# Substitutions in a minibinder against an EthD domain-containing protein

The target is a bacterial EthD domain-containing protein.

Target sequence: MIKRVSFLRRKEGMDREAFLAHWTGPHAAIVRQLPGLRGLRFGRVQSWTPEEAAWDGVGEVWFDSIEAAHEAFATEPYLAMLIADRKLFIGEAQSCFVEEQTVVPPPDGR

Starting binder: NEEEEEEKIFEKLLAELIDEIKKNLSPEKRFEVISKFFQLLDKNPNKSNKEIYKILKKIADEFLKEK

Computed backbone of the complex, before any changes:
């Protein structure tokens, strides 16, 4: 199991609530159609340091492997849809794949 | 309706590029190309569709040349 983590900042001049609504609505509707998707979580950033890189959100998507994730994203029409949709609300993004190791389970069983 | 037409052209060109990658690259190379696509999208969020396509095509062509 692998997780792709994406830190997102809204487009310059975009209202933060409009960004969050688009991200959790239309964008999520595309992402949840990806073949092999095991999980999808959106986090609304509450604070960030350093101040220069104030992120608005953190996206998390789970797949069986990095290869499975790449295969899903390369499946048409999803790649074209994702590229087009990101332009509507994303001003900056930074992403990586992580292999998780749970040391202490989340409080609510997440 | 110029933005709608431009978006349709971009989607068509991108789909054709993806088809070319699938037909001509090994699965391993195809995965490398897609990984670079997302890295470049992250670095270029404010580029126009034309500019994005040019960058994606340049990367794909480099891999296709090496096949």
């Amino acid at each position: 199991m692998i997780k792709r983590v994406s830190f997102l900042r809204r487009k310059e001049g975009m209202d933060r609530e409009a960004f969050l609504a688009h991200w959790t609505g239309p964008h999520a509707a595309i992402v949840r159609q990806l073949p092999g998707l095991r999980g999808l979580r959106f986090g609304r950033v509450q604070s960030w340091t350093p101040e220069e890189a104030a992120w608005d959100g953190v996206g998390e998507v789970w797949f069986d492997s990095i290869e499975a994730a790449h295969e899903a994203f390369a499946t048409e029409p999803y790649l074209a849809m994702l590229i087009a949709d990101r332009k509507l609300f994303i001003g900056e993004a930074q992403s990586c794949f992580v292999e998780e190791q749970t040391v202490v389970p989340p409080p609510d069983g997440r | 309706n110029e933005e709608e037409e431009e978006e349709k052209i971009f989607e068509k060109l991108l789909a054709e590029l993806i088809d070319e990658i699938k037909k001509n690259l090994s699965p391993e190379k195809r995965f490398e190309v897609i990984s670079k696509f997302f890295q470049l999208l992250d670095k270029n969020p404010n580029k126009s569709n034309k500019e994005i396509y040019k960058i994606l095509k340049k990367i794909a062509d480099e891999f296709l040349k090496e096949k």

Every structure and every effect on binding reported here comes from computer prediction, not from measurement.

## Trial 1

Problem: I'm tempted to drop Leu14→Tyr/Asp42→Trp from the panel. Would that mean missing a better binder?

Solution: No, predicted binding falls below that of the reference, initially the starting binder. Leu14, in the binder's first helix, rests on the target's Ala80 and Ile83. Asp42, in its second helix, forms a salt bridge with the target's Arg86 and a hydrogen bond to Ser95. The aromatic replacements may be too bulky, but the variant's pose is too uncertain to tell.

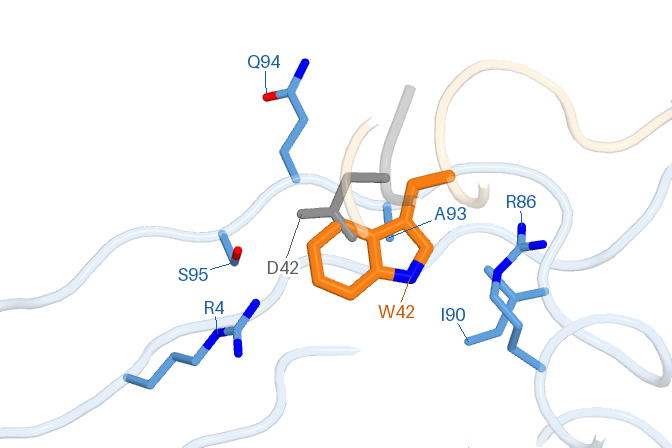
Asp42→Trp, old side chain in gray and new in orange, with the target's Arg4, Arg86 and Ser95 in blue. These views use one predicted model apiece and draw its polar contacts as dashes; the description keeps to bonds found in a majority of the models.

## Trial 2

Problem: Judge the Ile34→Leu/Asp42→Leu variant: does binding to the target drop?

Solution: No, it is predicted to hold steady. Position 34, in the second helix, moves from the target's Ala74 to His70, and uncharged Leu42 gives up the salt bridge. The first helix loses several packing contacts, but its Glu7 pairs with the target's Lys87, which may compensate.

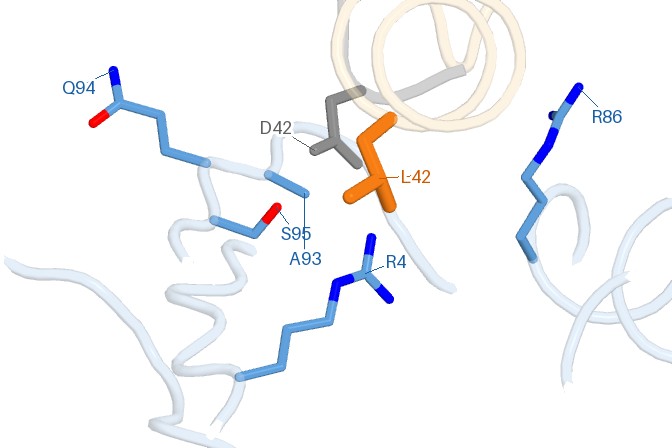
Asp42→Leu beside the target's Arg4, Arg86, Ala93 and Ser95.

## Trial 3

Problem: With Lys22→Arg/Phe31→Tyr, is binding tightened or loosened?

Solution: Seemingly neither, by prediction. Lys22, in the first helix, only grazes the target's Ala74, while Phe31, in the second, lies against the target's Glu67, His70 and Glu71. The substitutions preserve the charge and the ring, respectively, but no reliable pose shows their contacts.

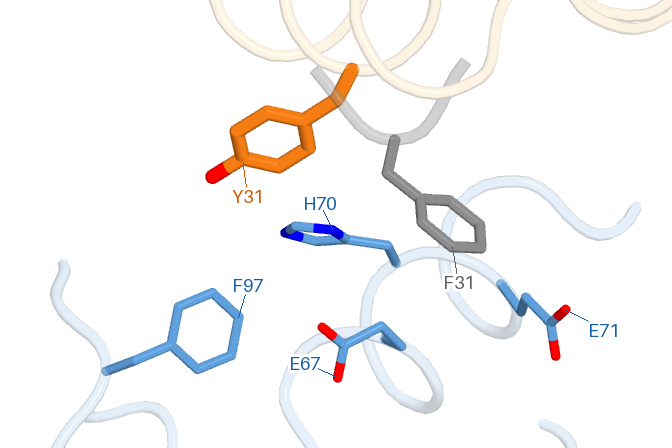
Phe31→Tyr with the target's Glu67, His70, Glu71 and Phe97.

## Trial 4

Problem: I only have budget for variants that improve binding. Does Phe31→Tyr/Ser35→Asp qualify?

Solution: It doesn't; predicted binding is flat. Tyr31 keeps the target's His70 and Glu71 but leaves Glu67. Ser35 only brushes the target's His70 and Asp35 finds no lasting partner, so little seems at stake there.

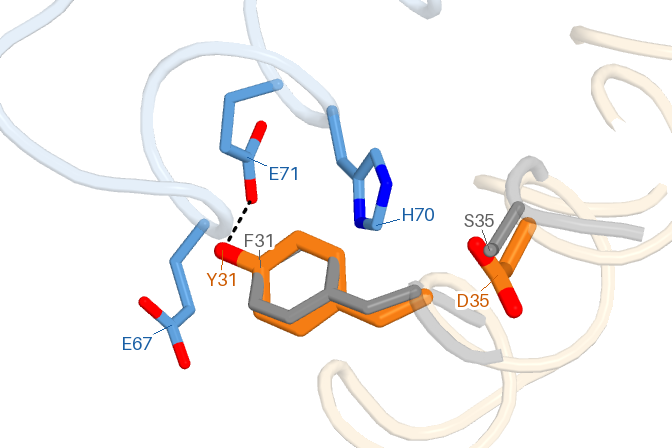
Phe31→Tyr/Ser35→Asp near the target's Glu67, His70 and Glu71.

## Trial 5

Problem: Is the binder worse after Ile34→Val/Asp42→Asn than the reference is?

Solution: No, it is expected to bind about the same. Valine shortens the side chain facing the target's Ala74, and asparagine removes the charge facing Arg86. The pose is unresolved, but together with trial 2 this suggests that the starting binder can spare that salt bridge.

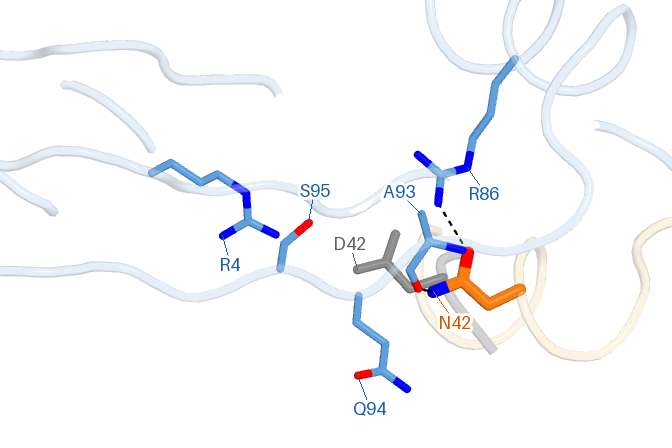
Asp42→Asn near the target's Arg4, Arg86 and Ser95.

## Trial 6

Problem: Would leaving Leu41→Val/Pro45→Ser off the panel mean missing a better binder?

Solution: Yes, keep it; predicted binding is far better, and this variant becomes the reference. The pose shifts. Leu41, in the second helix, touches only the target's Ile83, whereas Val41 also reaches Arg86 and Lys87. In the following loop, Ser45 trades proline's contacts with the target's Gly91 and Glu92 for Lys11 and Lys87.

The binder's Glu7 and Phe10 also engage the target's Lys87, and its Lys22 hydrogen-bonds to the backbone of the target's Ala74. A shorter side chain and a freer loop may let the helices settle better, though neither substitution is tested alone.

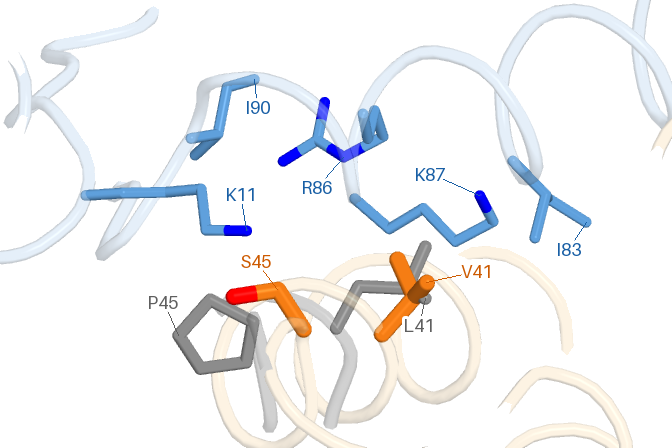
Leu41→Val/Pro45→Ser, with the old binder laid onto the new pose, beside the target's Lys11, Ile83, Arg86 and Lys87.

## Trial 7

Problem: Judge Phe31→Gln/Asp42→Glu: does binding drop?

Solution: Yes, the prediction drops. In the new reference, Phe31 sits against the target's His70, Phe73 and Phe97, but Gln31 keeps only His70. Like aspartate, Glu42 pairs with the target's Arg86 and touches Ile90, so the lost aromatic packing is the likelier cause.

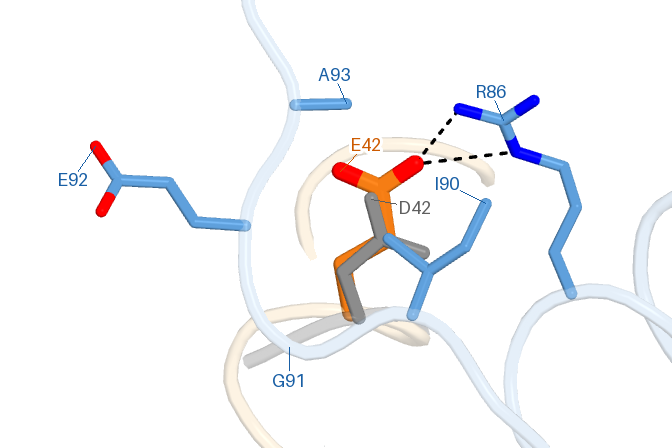
Asp42→Glu with the target's Arg86 and Ile90.

## Trial 8

Problem: Does Ile18→Leu/Val41→Leu tighten binding or loosen it?

Solution: It loosens it greatly, by the look of the prediction. Leu18, in the first helix, keeps isoleucine's contacts with the target's Glu76, Leu79 and Ala80. Leu41 retains the target's Ile83 but loses Arg86 and Lys87, and the bonds that the binder's Glu7 and Lys22 gained in trial 6 disappear. This suggests that compact valine supports the shifted pose, although Leu18 may share the blame.

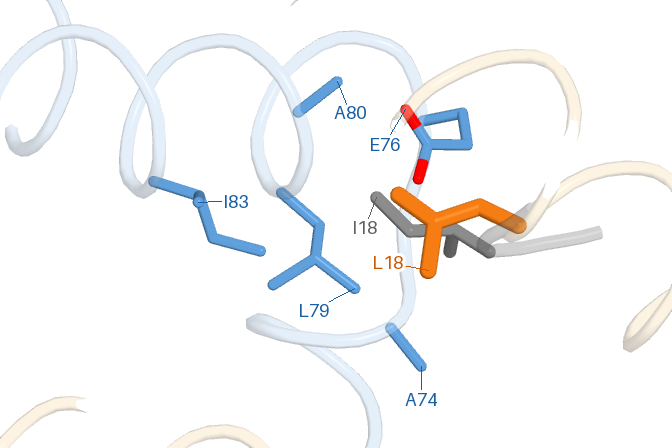
Ile18→Leu against the target's Glu76, Leu79 and Ala80.

## Trial 9

Problem: If only improvements get funded, does Leu14→Ser/Ile18→Val qualify?

Solution: It doesn't; computed binding goes down. Ser14 loses the target's Ala80 and scarcely reaches Ile83, while Val18 also lets go of Ala80. Shrinking both side chains probably leaves this nonpolar stretch of target helix poorly covered.

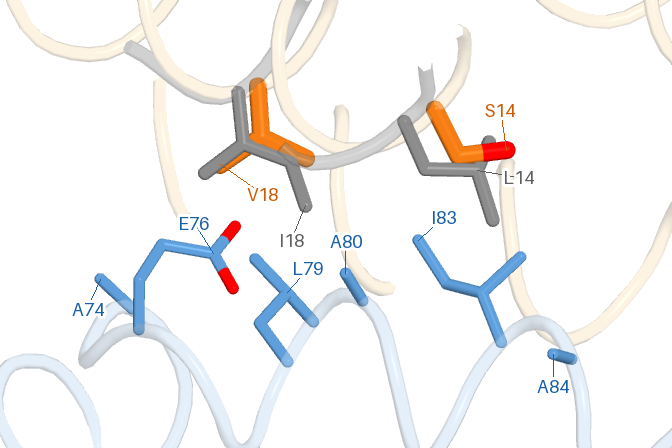
Leu14→Ser/Ile18→Val facing the target's Glu76, Leu79, Ala80 and Ile83.

## Trial 10

Problem: Does Val41→Arg/Asn46→Glu make a worse binder than the reference?

Solution: Yes, it is predicted to bind far worse. Arg41 loses the target's Arg86 and brings a positive charge close to Lys87, which probably repels it. The binder's Glu7 also loses its salt bridge to that lysine. In the loop, Glu46 makes no stable contact to replace Asn46's hydrogen bond to the target's Lys11.

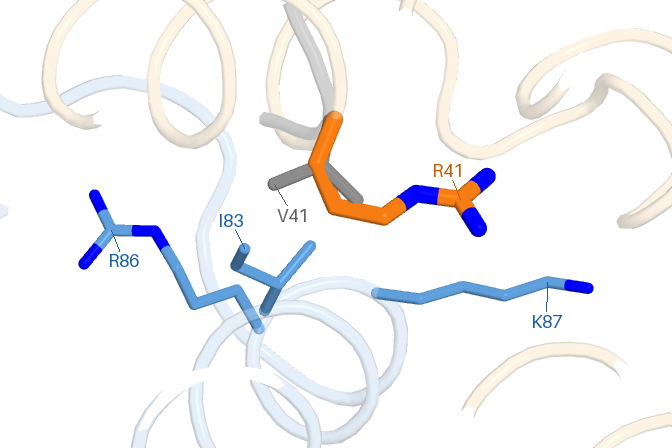
Val41→Arg beside the target's Ile83, Arg86 and Lys87.

## Trial 11

Problem: I'm tempted to drop Arg30→Glu/Asp42→Pro. Would I miss a better binder?

Solution: No, drop it; predicted binding declines steeply. Both second-helix residues lose salt bridges, Arg30's to the target's Glu71 and Asp42's to Arg86. The binder adopts a different pose, with Glu30 on the target's Pro26 and Pro42 out of steady contact. Reversing a charge opposite a glutamate and putting proline in a helix could each contribute.

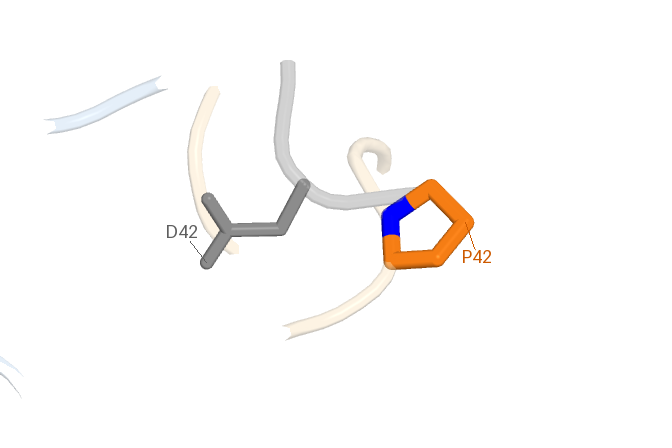
Asp42→Pro, with the old binder laid onto the new pose and no target residue close enough to draw.

## Trial 12

Problem: Judge Phe31→Tyr/Val41→Asn: does binding drop?

Solution: Yes, it drops sharply in the prediction. Tyr31 keeps phenylalanine's packing and adds a hydrogen bond to the target's Arg4. Asn41 hydrogen-bonds to the backbone of the target's Ile83 but loses Arg86 and Lys87. A polar amide seems a poor substitute for valine's packing, making Asn41 the stronger suspect.

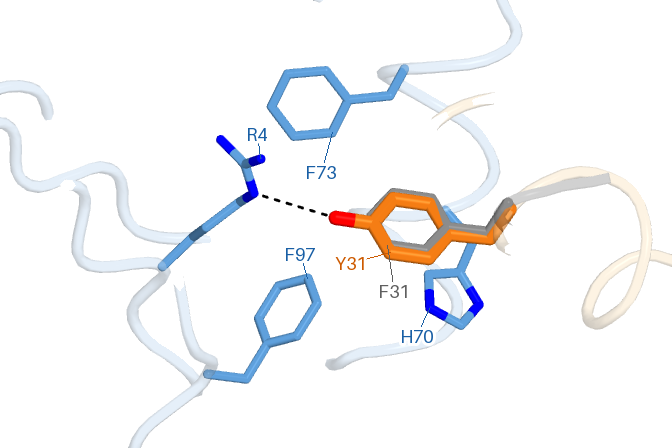
Phe31→Tyr among the target's Arg4, His70, Phe73 and Phe97.

## Trial 13

Problem: With Lys22→Tyr/Phe38→Glu, is binding tightened or loosened?

Solution: Loosened, going by the prediction. Tyr22 still touches the target's Ala74 but loses the hydrogen bond to its backbone. Phe38, in the second helix, nestles among the target's Phe73, Leu79, Ile83 and Arg86. Glu38 abandons the nonpolar partners for salt bridges with Arg4 and Arg86, which apparently cannot offset the combined losses.

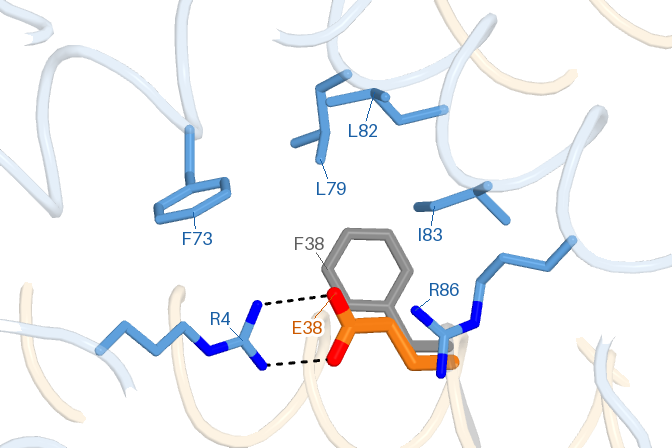
Phe38→Glu among the target's Arg4, Phe73, Leu79, Ile83 and Arg86.

## Trial 14

Problem: My budget covers only improvements. Does Ile18→Tyr/Arg30→Phe qualify?

Solution: It doesn't; modelled binding goes far down. Tyr18 loses the target's Ala80, and Phe30 exchanges the salt bridge with the target's Glu71 for contact with Ala74. The binder's Lys22 and Ile34 no longer lie against that alanine, so the new rings may crowd out their neighbors.

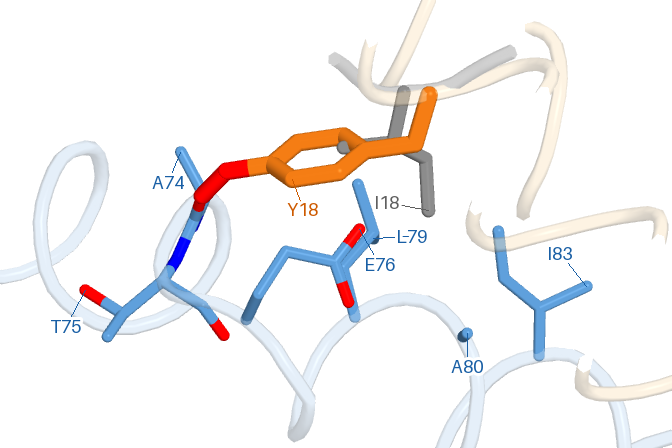
Ile18→Tyr near the target's Ala74, Glu76, Leu79 and Ala80.

## Trial 15

Problem: Is the binder worse after Glu11→Tyr/Phe38→His than the reference is?

Solution: Yes, it is expected to bind far worse. Glu11, in the first helix, lies against the target's Met81 and Ala84, and Phe38 covers a largely nonpolar patch. Smaller, more polar histidine may suit that patch poorly, but without a dependable pose the cause stays open.

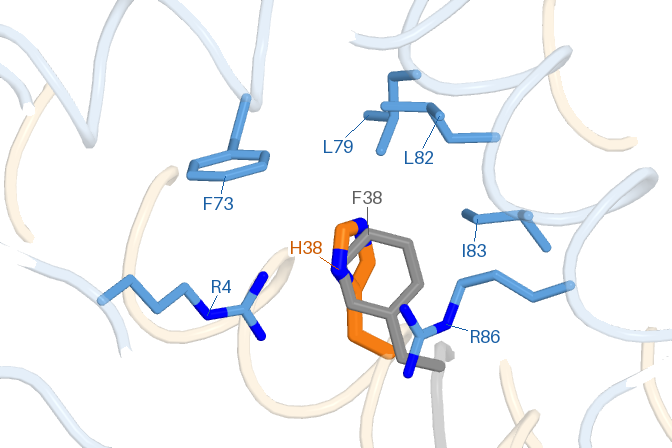
Phe38→His with the target's Phe73, Leu79, Leu82, Ile83 and Arg86.

## Trial 16

Problem: Would dropping Glu11→Met/Phe31→Tyr mean missing a better binder?

Solution: Yes, keep it; it is predicted to bind better and becomes the reference. Met11 lies on the target's Ala80 and Met81, nonpolar partners that plausibly suit it better than glutamate. Tyr31 again keeps its packing and hydrogen-bonds to the target's Arg4, a bond absent in trial 4, before the pose shifted. The binder's Phe38 also reaches the target's Leu82. Either substitution, or both, could supply the gain.

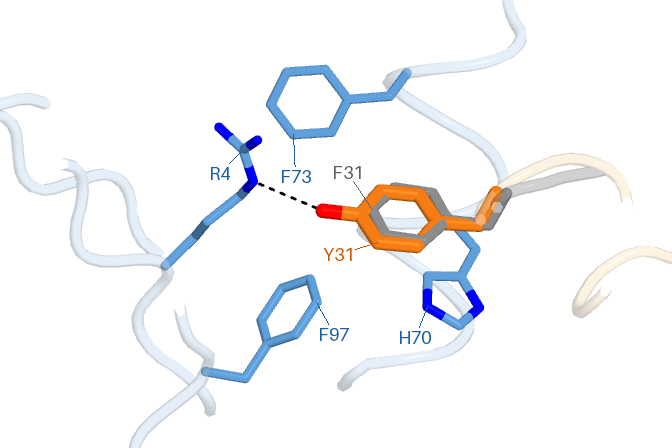
Phe31→Tyr beside the target's Arg4, His70, Phe73 and Phe97.

## Trial 17

Problem: Judge Glu7→Lys/Asp19→Lys: does binding drop?

Solution: No, it holds steady in the prediction. Position 19, in the first helix, has no lasting target contact with either side chain. Lys7 gives up the salt bridge to the target's Lys87, and the binder's Phe10 also leaves that lysine, so these contacts appear dispensable here.

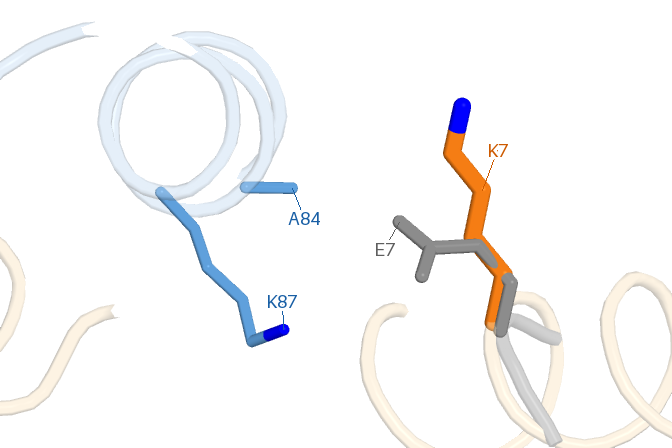
Glu7→Lys near the target's Ala84 and Lys87.

## The overall best design

The variant from trial 16 carries Glu11→Met/Phe31→Tyr/Leu41→Val/Pro45→Ser. It is predicted to bind far better than the starting binder, with a confidently modelled interface.

Final binder: NEEEEEEKIFMKLLAELIDEIKKNLSPEKRYEVISKFFQLVDKNSNKSNKEIYKILKKIADEFLKEK

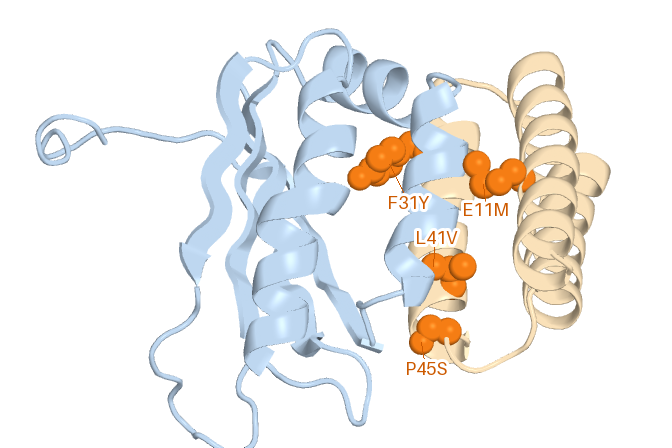
The final complex, with the target in pale blue, the binder in pale orange and the side chains that differ from the start as orange spheres.

## What the predictions favor against this target

Because substitutions come in pairs, preferences at single positions are inferences. The predictions favor nonpolar coverage of the target's helical surface around Leu79, Ala80, Met81 and Ile83, supplied by the binder's Met11, Leu14 and Ile18. They also favor aromatic rings on the binder's second helix: Tyr31 against the target's His70, Phe73 and Phe97, with its hydroxyl reaching Arg4, and Phe38 against the target's Phe73, Leu79, Leu82 and Ile83.

At binder position 41 they favor compact, nonpolar valine, together with serine at 45. Variants that replace this valine with leucine, arginine or asparagine all have far weaker predicted binding.

The best design also keeps polar links from its Lys22, Arg30 and Asp42 to the target's Ala74 backbone, Glu71 and Arg86, respectively. Salt bridges are not all essential, however, since the binder's Glu7 can be replaced with little predicted effect.

The predictions argue against polar replacements for the binder's rings at 31 and 38, shrinking 14 and 18 together, tyrosine at either of those two positions, a positive charge at 41 and proline at 42.